User: The target is PilT, a protein from Actinomycetota annotated as a twitching motility protein, and the binder is a nanobody.

Target, possibly a single domain: MSLVLDAGALLAIDRRDRQVGAILRVAQQERIAVRTSPAAVAQVWRHGARQAQLAKILAGVAAPPLDLETGRRLGALLGVAGGSDVVDAHVASLARADDRVLTSDPDDLRDLLDALAVEADVVRV

Starting nanobody: EVQLVESGGGLVQTGDSLRLSCAASGSNVNLNTAAWFRQAPGKQRELVARVIGEDNIIYADFAKVRFTISRDTAKQTVYLQMSSLRPEDTAVYYCAVIQDNLFYWGQGTQVTVSS

Where is the site?

Expert: It is a mostly helical surface around target R73 to G82, S93 to A95, and D114 to V118. All structures and binding outcomes here are computed, not measured. Numbering runs sequentially along each chain, without an antibody scheme.

Initially, binder T33 in CDR1 and I52 in CDR2 meet target D114 and A115. Binder F37 in the framework, R50 in CDR2 and I98 in CDR3 gather around target V80. Further along CDR3, N101 meets target S93 and L116, and F103 covers target A76 and L77. Each candidate is built from and compared with the baseline, the best design so far.

User: Does I52V+I98V make the association less stable?

Expert: Yes, predicted association becomes less stable. Binder I52 rests against target D114 and A115, and I98 against target V80 and L116, but the candidate has no reliable placement. Each valine is a carbon smaller, which may loosen packing, though neither substitution is isolated.

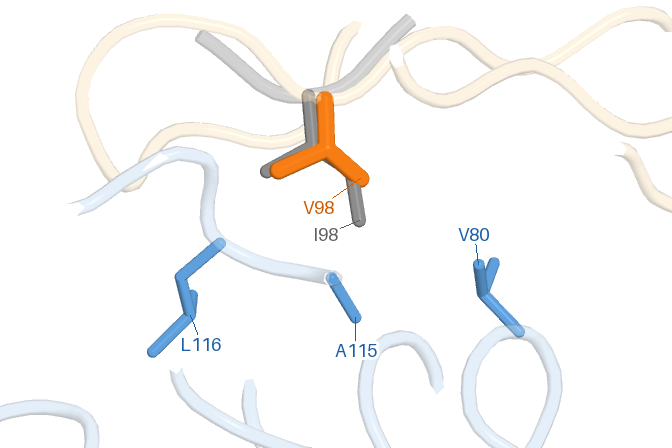
Binder I98V, with the old side chain gray, the new one orange, and target V80, A115 and L116 blue. In every panel, a dashed line is a polar contact in that particular model; only those that persist from model to model count as bonds in the text.

User: Say whether F103L raises binding.

Expert: It doesn't; it lowers predicted binding. The binder's ring lies against target A76 and L77, whereas leucine's contacts are uncertain. Leucine is also hydrophobic, so its branched shape may be the difficulty.

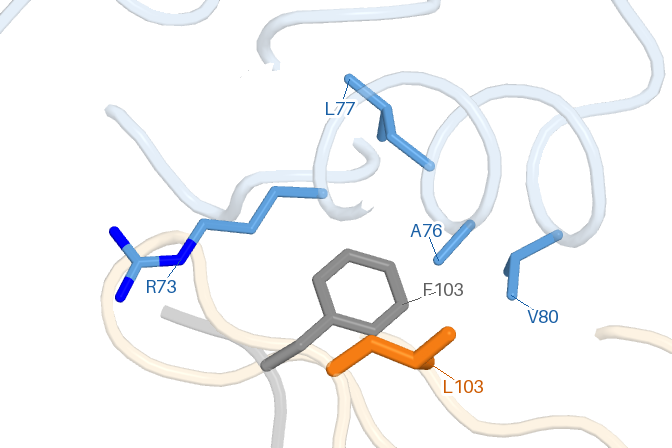
Binder F103L with target R73, A76, L77 and V80.

User: So if I introduce A35M, does binding go down?

Expert: Yes, it is predicted to drop. Binder A35, in CDR1, only grazes target V80, and the candidate cannot be placed with confidence. There may be too little room for methionine.

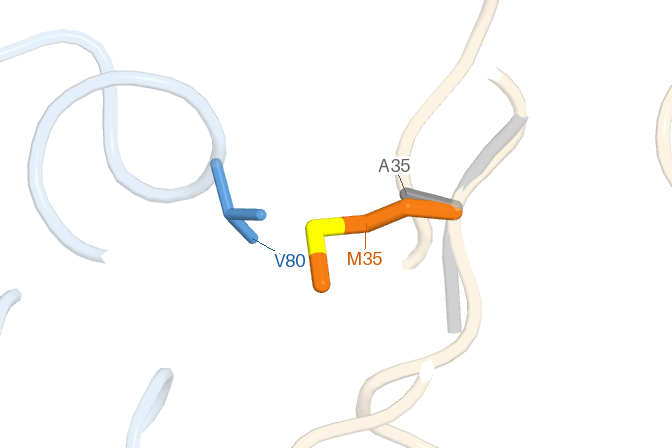
Binder A35M overlaid on the earlier pose, with target V80.

User: Is binding preserved in the N32W+A35Y variant?

Expert: No, predicted binding is reduced. In CDR1, N32 brushes target D114 and A117, and A35 brushes target V80; where the new rings sit is unclear. Crowding at binder position 35 would fit both methionine and tyrosine, but tryptophan could also contribute.

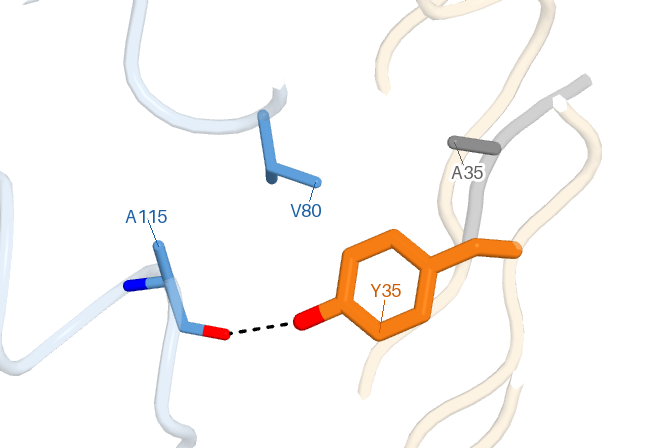
Binder A35Y with target V80 and A115.

User: Does R50I make the association less stable?

Expert: Yes, the modelled association is less stable. Binder R50 lies against target V80 and hydrogen-bonds to its backbone. No dependable arrangement emerges with isoleucine, whose side chain cannot donate that bond, a plausible reason for the loss.

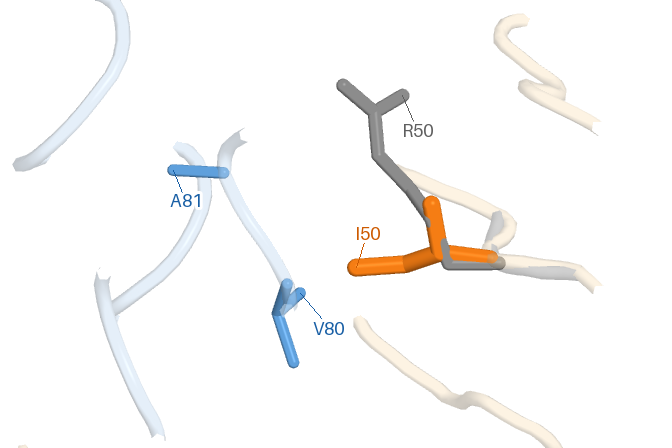
Binder R50I overlaid on the earlier pose, with target V80 and A81.

User: Say whether G53K raises binding.

Expert: It does, by a large predicted margin. Binder G53, in CDR2, has no consistent target contact, while lysine rests against target D114 and forms a salt bridge with it. Pairing with that acidic side chain probably explains the gain, even though binder N101 loses its packing against target L116. The G53K design becomes the baseline.

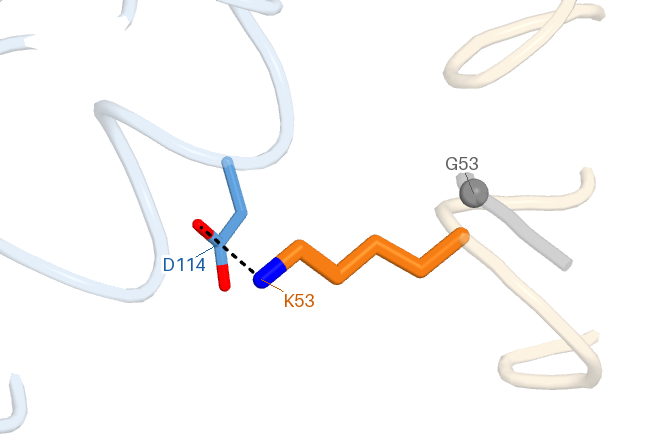
Binder G53K with target D114.

User: So if I introduce D100S, does binding go down?

Expert: No, it holds about steady in the prediction. Binder D100, in CDR3, shares a backbone-to-backbone hydrogen bond with target A117, whereas serine only skims target L116, A117 and V118. The acidic side chain seems dispensable, but without a gain the baseline keeps it.

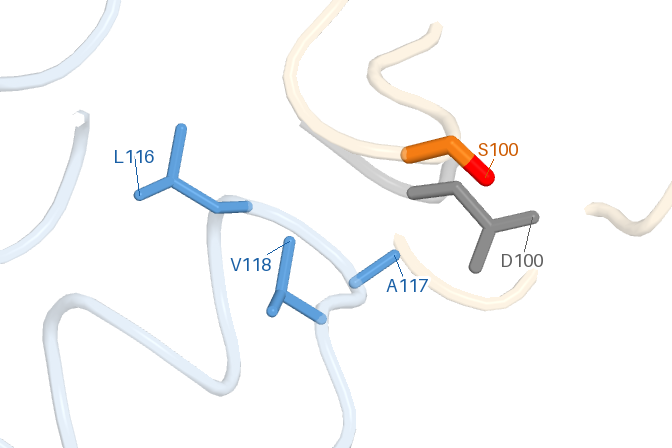
Binder D100S with target L116, A117 and V118.

User: Is binding preserved in the I52K variant?

Expert: No, predicted binding is greatly reduced. Binder I52 sits against target D114 and A115, and the lysine candidate has no trustworthy placement. Positive charge near target D114 is apparently not enough; this position may need compact hydrophobic packing.

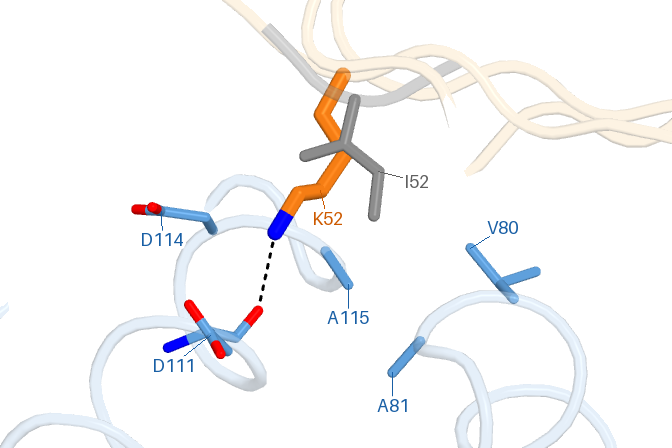
Binder I52K with target V80, D111, D114 and A115.

User: Does R50Y make the association less stable?

Expert: Yes, much less stable, as modelled. In this baseline, binder R50 hydrogen-bonds to the backbone of target V80 and A81. Tyrosine's contacts are unresolved, but its rigid ring probably cannot mimic arginine's flexible reach and spread of donors.

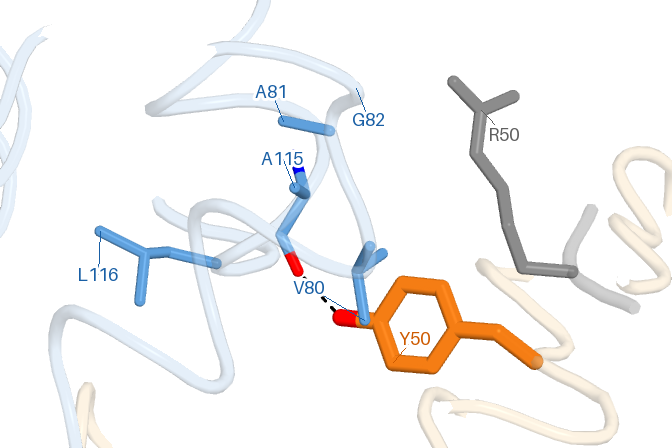
Binder R50Y with target V80, A81 and G82.

User: Say whether F103M raises binding.

Expert: It doesn't; predicted binding is flat. Binder F103 now covers target R73, A76 and L77. Methionine retains only A76, while binder N101 regains packing against target L116, perhaps compensating. Flexible methionine may adapt better than leucine, though their baselines differ. F103 stays.

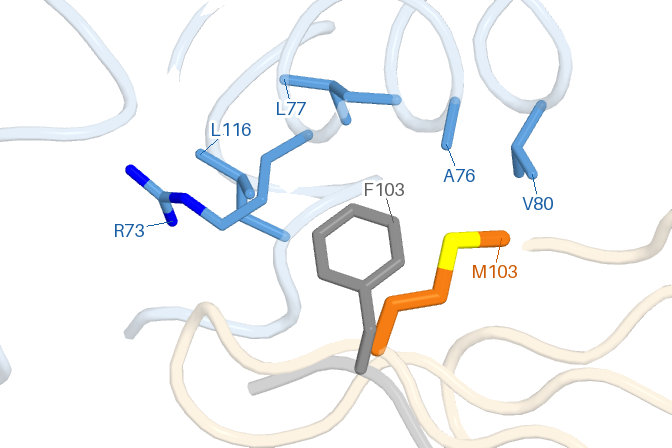
Binder F103M with target R73, A76, L77 and L116.

User: So if I introduce R50W+N101F, does binding go down?

Expert: Yes, predicted binding drops sharply. Binder N101 hydrogen-bonds to target R73 and the backbone of S93, A95 and L116, the last through its own backbone. The candidate's contacts are unknown. Phenylalanine lacks a polar group, and the binder also loses R50, so either substitution could be responsible.

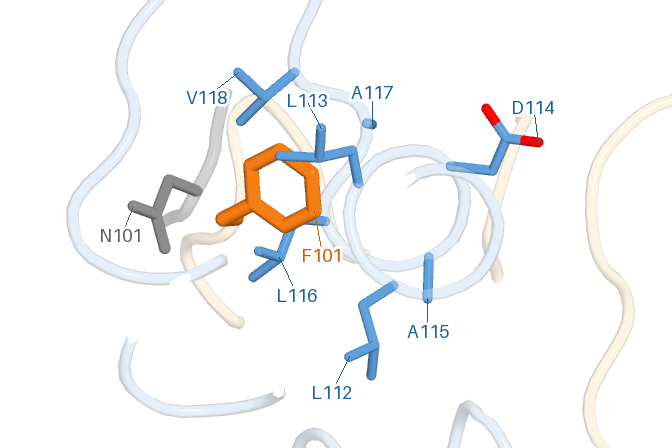
Binder N101F overlaid on the earlier pose, with target L112 through V118.

User: Is binding preserved in the T33N+D100N variant?

Expert: No, it is expected to be far weaker, with no clear binding geometry. Binder T33 hydrogen-bonds to the backbone of target D114 and A115, and binder D100 to that of target A117. Tolerance of D100S casts suspicion on T33N, without establishing it as the cause.

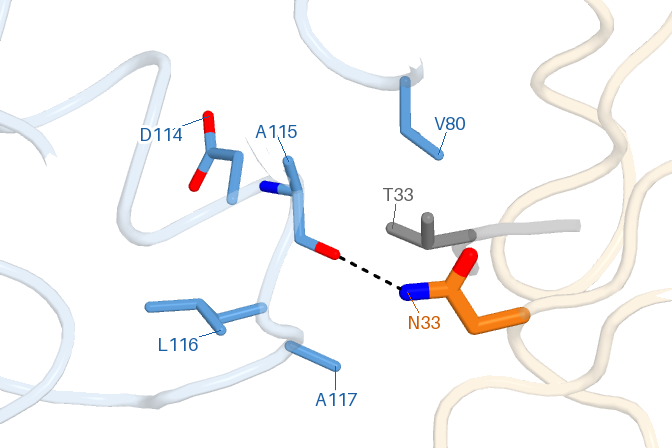
Binder T33N with target D114, A115, L116 and A117.

User: Does R50V+N101W make the association less stable?

Expert: Yes, computed stability falls a long way. Both original binder residues hydrogen-bond to target backbone, and their replacements cannot be located reliably. Valine has no side-chain donor and tryptophan is far bulkier than asparagine, so both may disrupt that bonding.

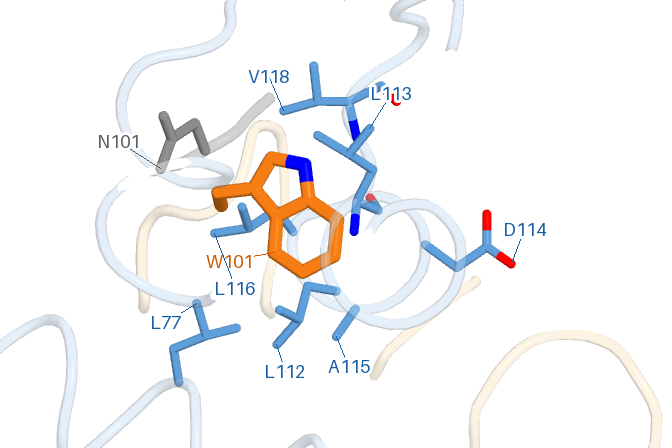
Binder N101W overlaid on the earlier pose, with target L77, L116 and V118.

User: Say whether T33N+F103H raises binding.

Expert: It doesn't; it lowers predicted binding greatly and leaves the arrangement uncertain. Asparagine may spoil binder T33's fit against target A115, and histidine offers a more polar ring to target A76 and L77. Both T33N candidates fare poorly, but neither tests it alone.

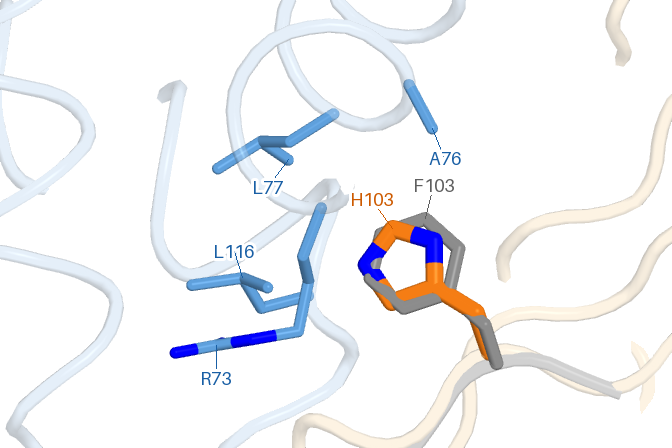
Binder F103H overlaid on the earlier pose, with target R73, A76, L77 and L116.

User: So if I introduce R50K+I52T, does binding go down?

Expert: Yes, the predicted drop is large, and no convincing complex results. Lysine keeps the charge but lacks the guanidinium group that arginine offers the backbone of target V80 and A81. Threonine brings less nonpolar surface to target A115. Either difference could matter.

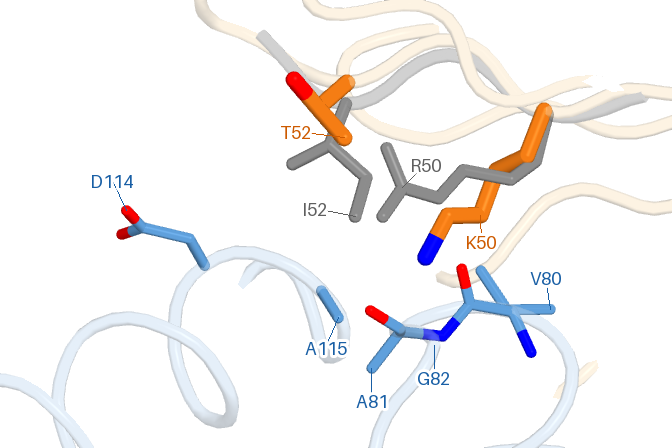
Binder R50K+I52T overlaid on the earlier pose, with target V80, A81, D114 and A115.

User: Is binding preserved in the I52S+F103R variant?

Expert: No, modelled binding is severely reduced. The binder's hydrophobic side chains beside target A115 and L77 both become polar, and their new contacts are undetermined. Lost packing is a reasonable inference, but each substitution's share is unknown.

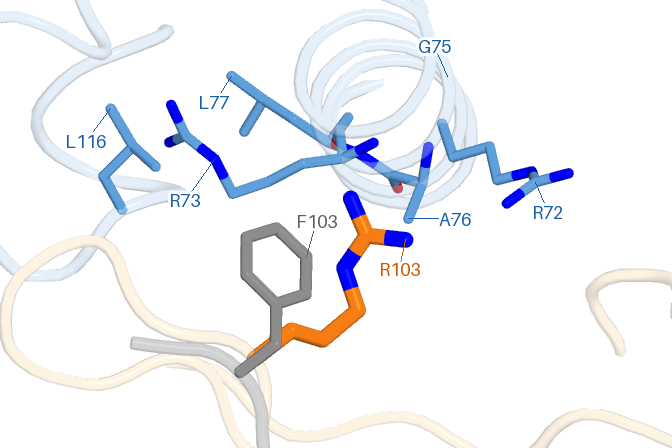
Binder F103R overlaid on the earlier pose, with target R72, R73, A76 and L77.

User: Does N101E make the association less stable?

Expert: Yes, it is predicted to be far less stable. Binder N101 hydrogen-bonds to the backbone of target S93 and A95, while the glutamate candidate has no settled placement. Glutamate is longer and cannot donate to backbone carbonyls, which may outweigh any attraction to target R73.

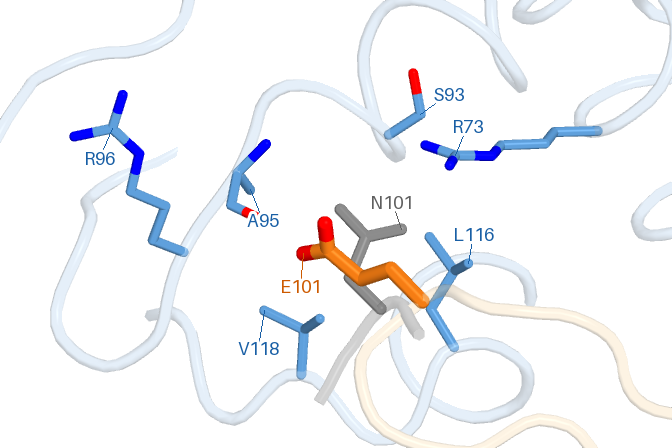
Binder N101E with target R73, S93, A95 and L116.

User: Say whether N32L+I58G raises binding.

Expert: It does, according to the prediction. Binder N32 has no persistent contact in the baseline, and leucine just brushes target A117. Binder position 58, in CDR2, makes no lasting contact before or after. Binder I52 gains packing against target V80, perhaps through a small loop adjustment, but the contacts don't reveal which substitution helps. Both join the baseline.

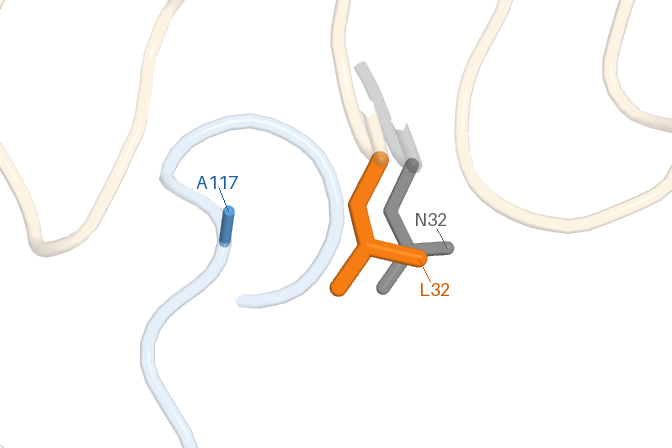
Binder N32L with target A117.

User: So if I introduce K53R+I98L, does binding go down?

Expert: Yes, predicted binding drops steeply. Binder R53 still lies against target D114, but its salt bridge moves to target E119. Where binder I98 fits against target V80 and L116, leucine makes only glancing contact with target L77, V80, A115 and A117. Binder D100 also loses its backbone bond to target A117. Together, these conservative substitutions seem to disturb the fit, and neither is kept.

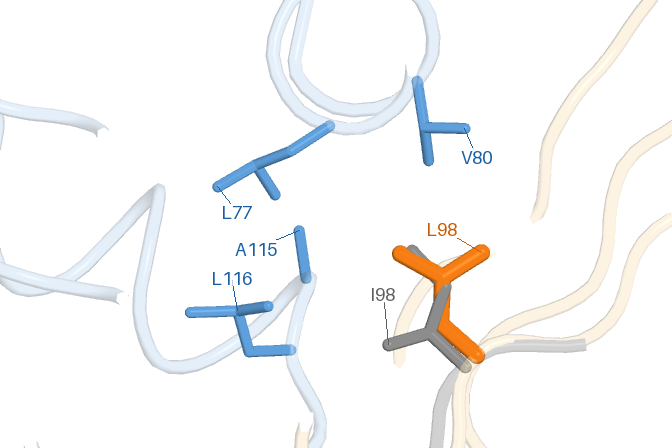
Binder I98L with target L77, V80, A115 and L116.

User: Which design is best overall?

Expert: The one carrying N32L+G53K+I58G. It is predicted to bind far better than the start, with moderate confidence in its interface.

Its sequence: EVQLVESGGGLVQTGDSLRLSCAASGSNVNLLTAAWFRQAPGKQRELVARVIKEDNIGYADFAKVRFTISRDTAKQTVYLQMSSLRPEDTAVYYCAVIQDNLFYWGQGTQVTVSS

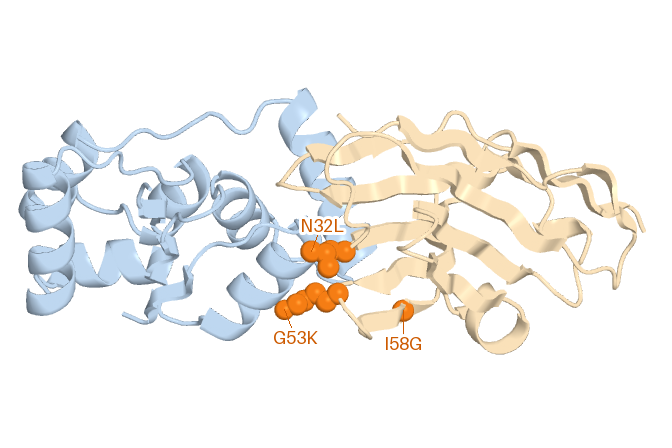
The whole final complex, with the target pale blue, the binder pale orange and the side chains that differ from the start as orange spheres.

User: What does this target want from a binder?

Expert: The predictions favor hydrogen bonds to exposed target backbone, close hydrophobic packing and a well-placed positive charge. The clearest gain is lysine at binder position 53, paired with target D114.

For the backbone bonds, they favor binder R50 at target V80, binder N101 at target S93, A95 and L116, and, less certainly, binder T33 at target D114 and A115. Binder D100 bonds through its own backbone, and serine is tolerated there.

For packing, binder F37, I52 and I98 surround target V80, although F37 is never varied. Binder position 103, facing the helix at target A76, accepts phenylalanine or methionine. Binder L32 and G58 are favored as a pair.

On the binder, the predictions argue against replacing R50, adding bulk at 35, or placing lysine at 52, glutamate at 101 or leucine at 103. Even pairs of similar-looking replacements can cost a great deal, so shape and reach appear to matter alongside chemical class.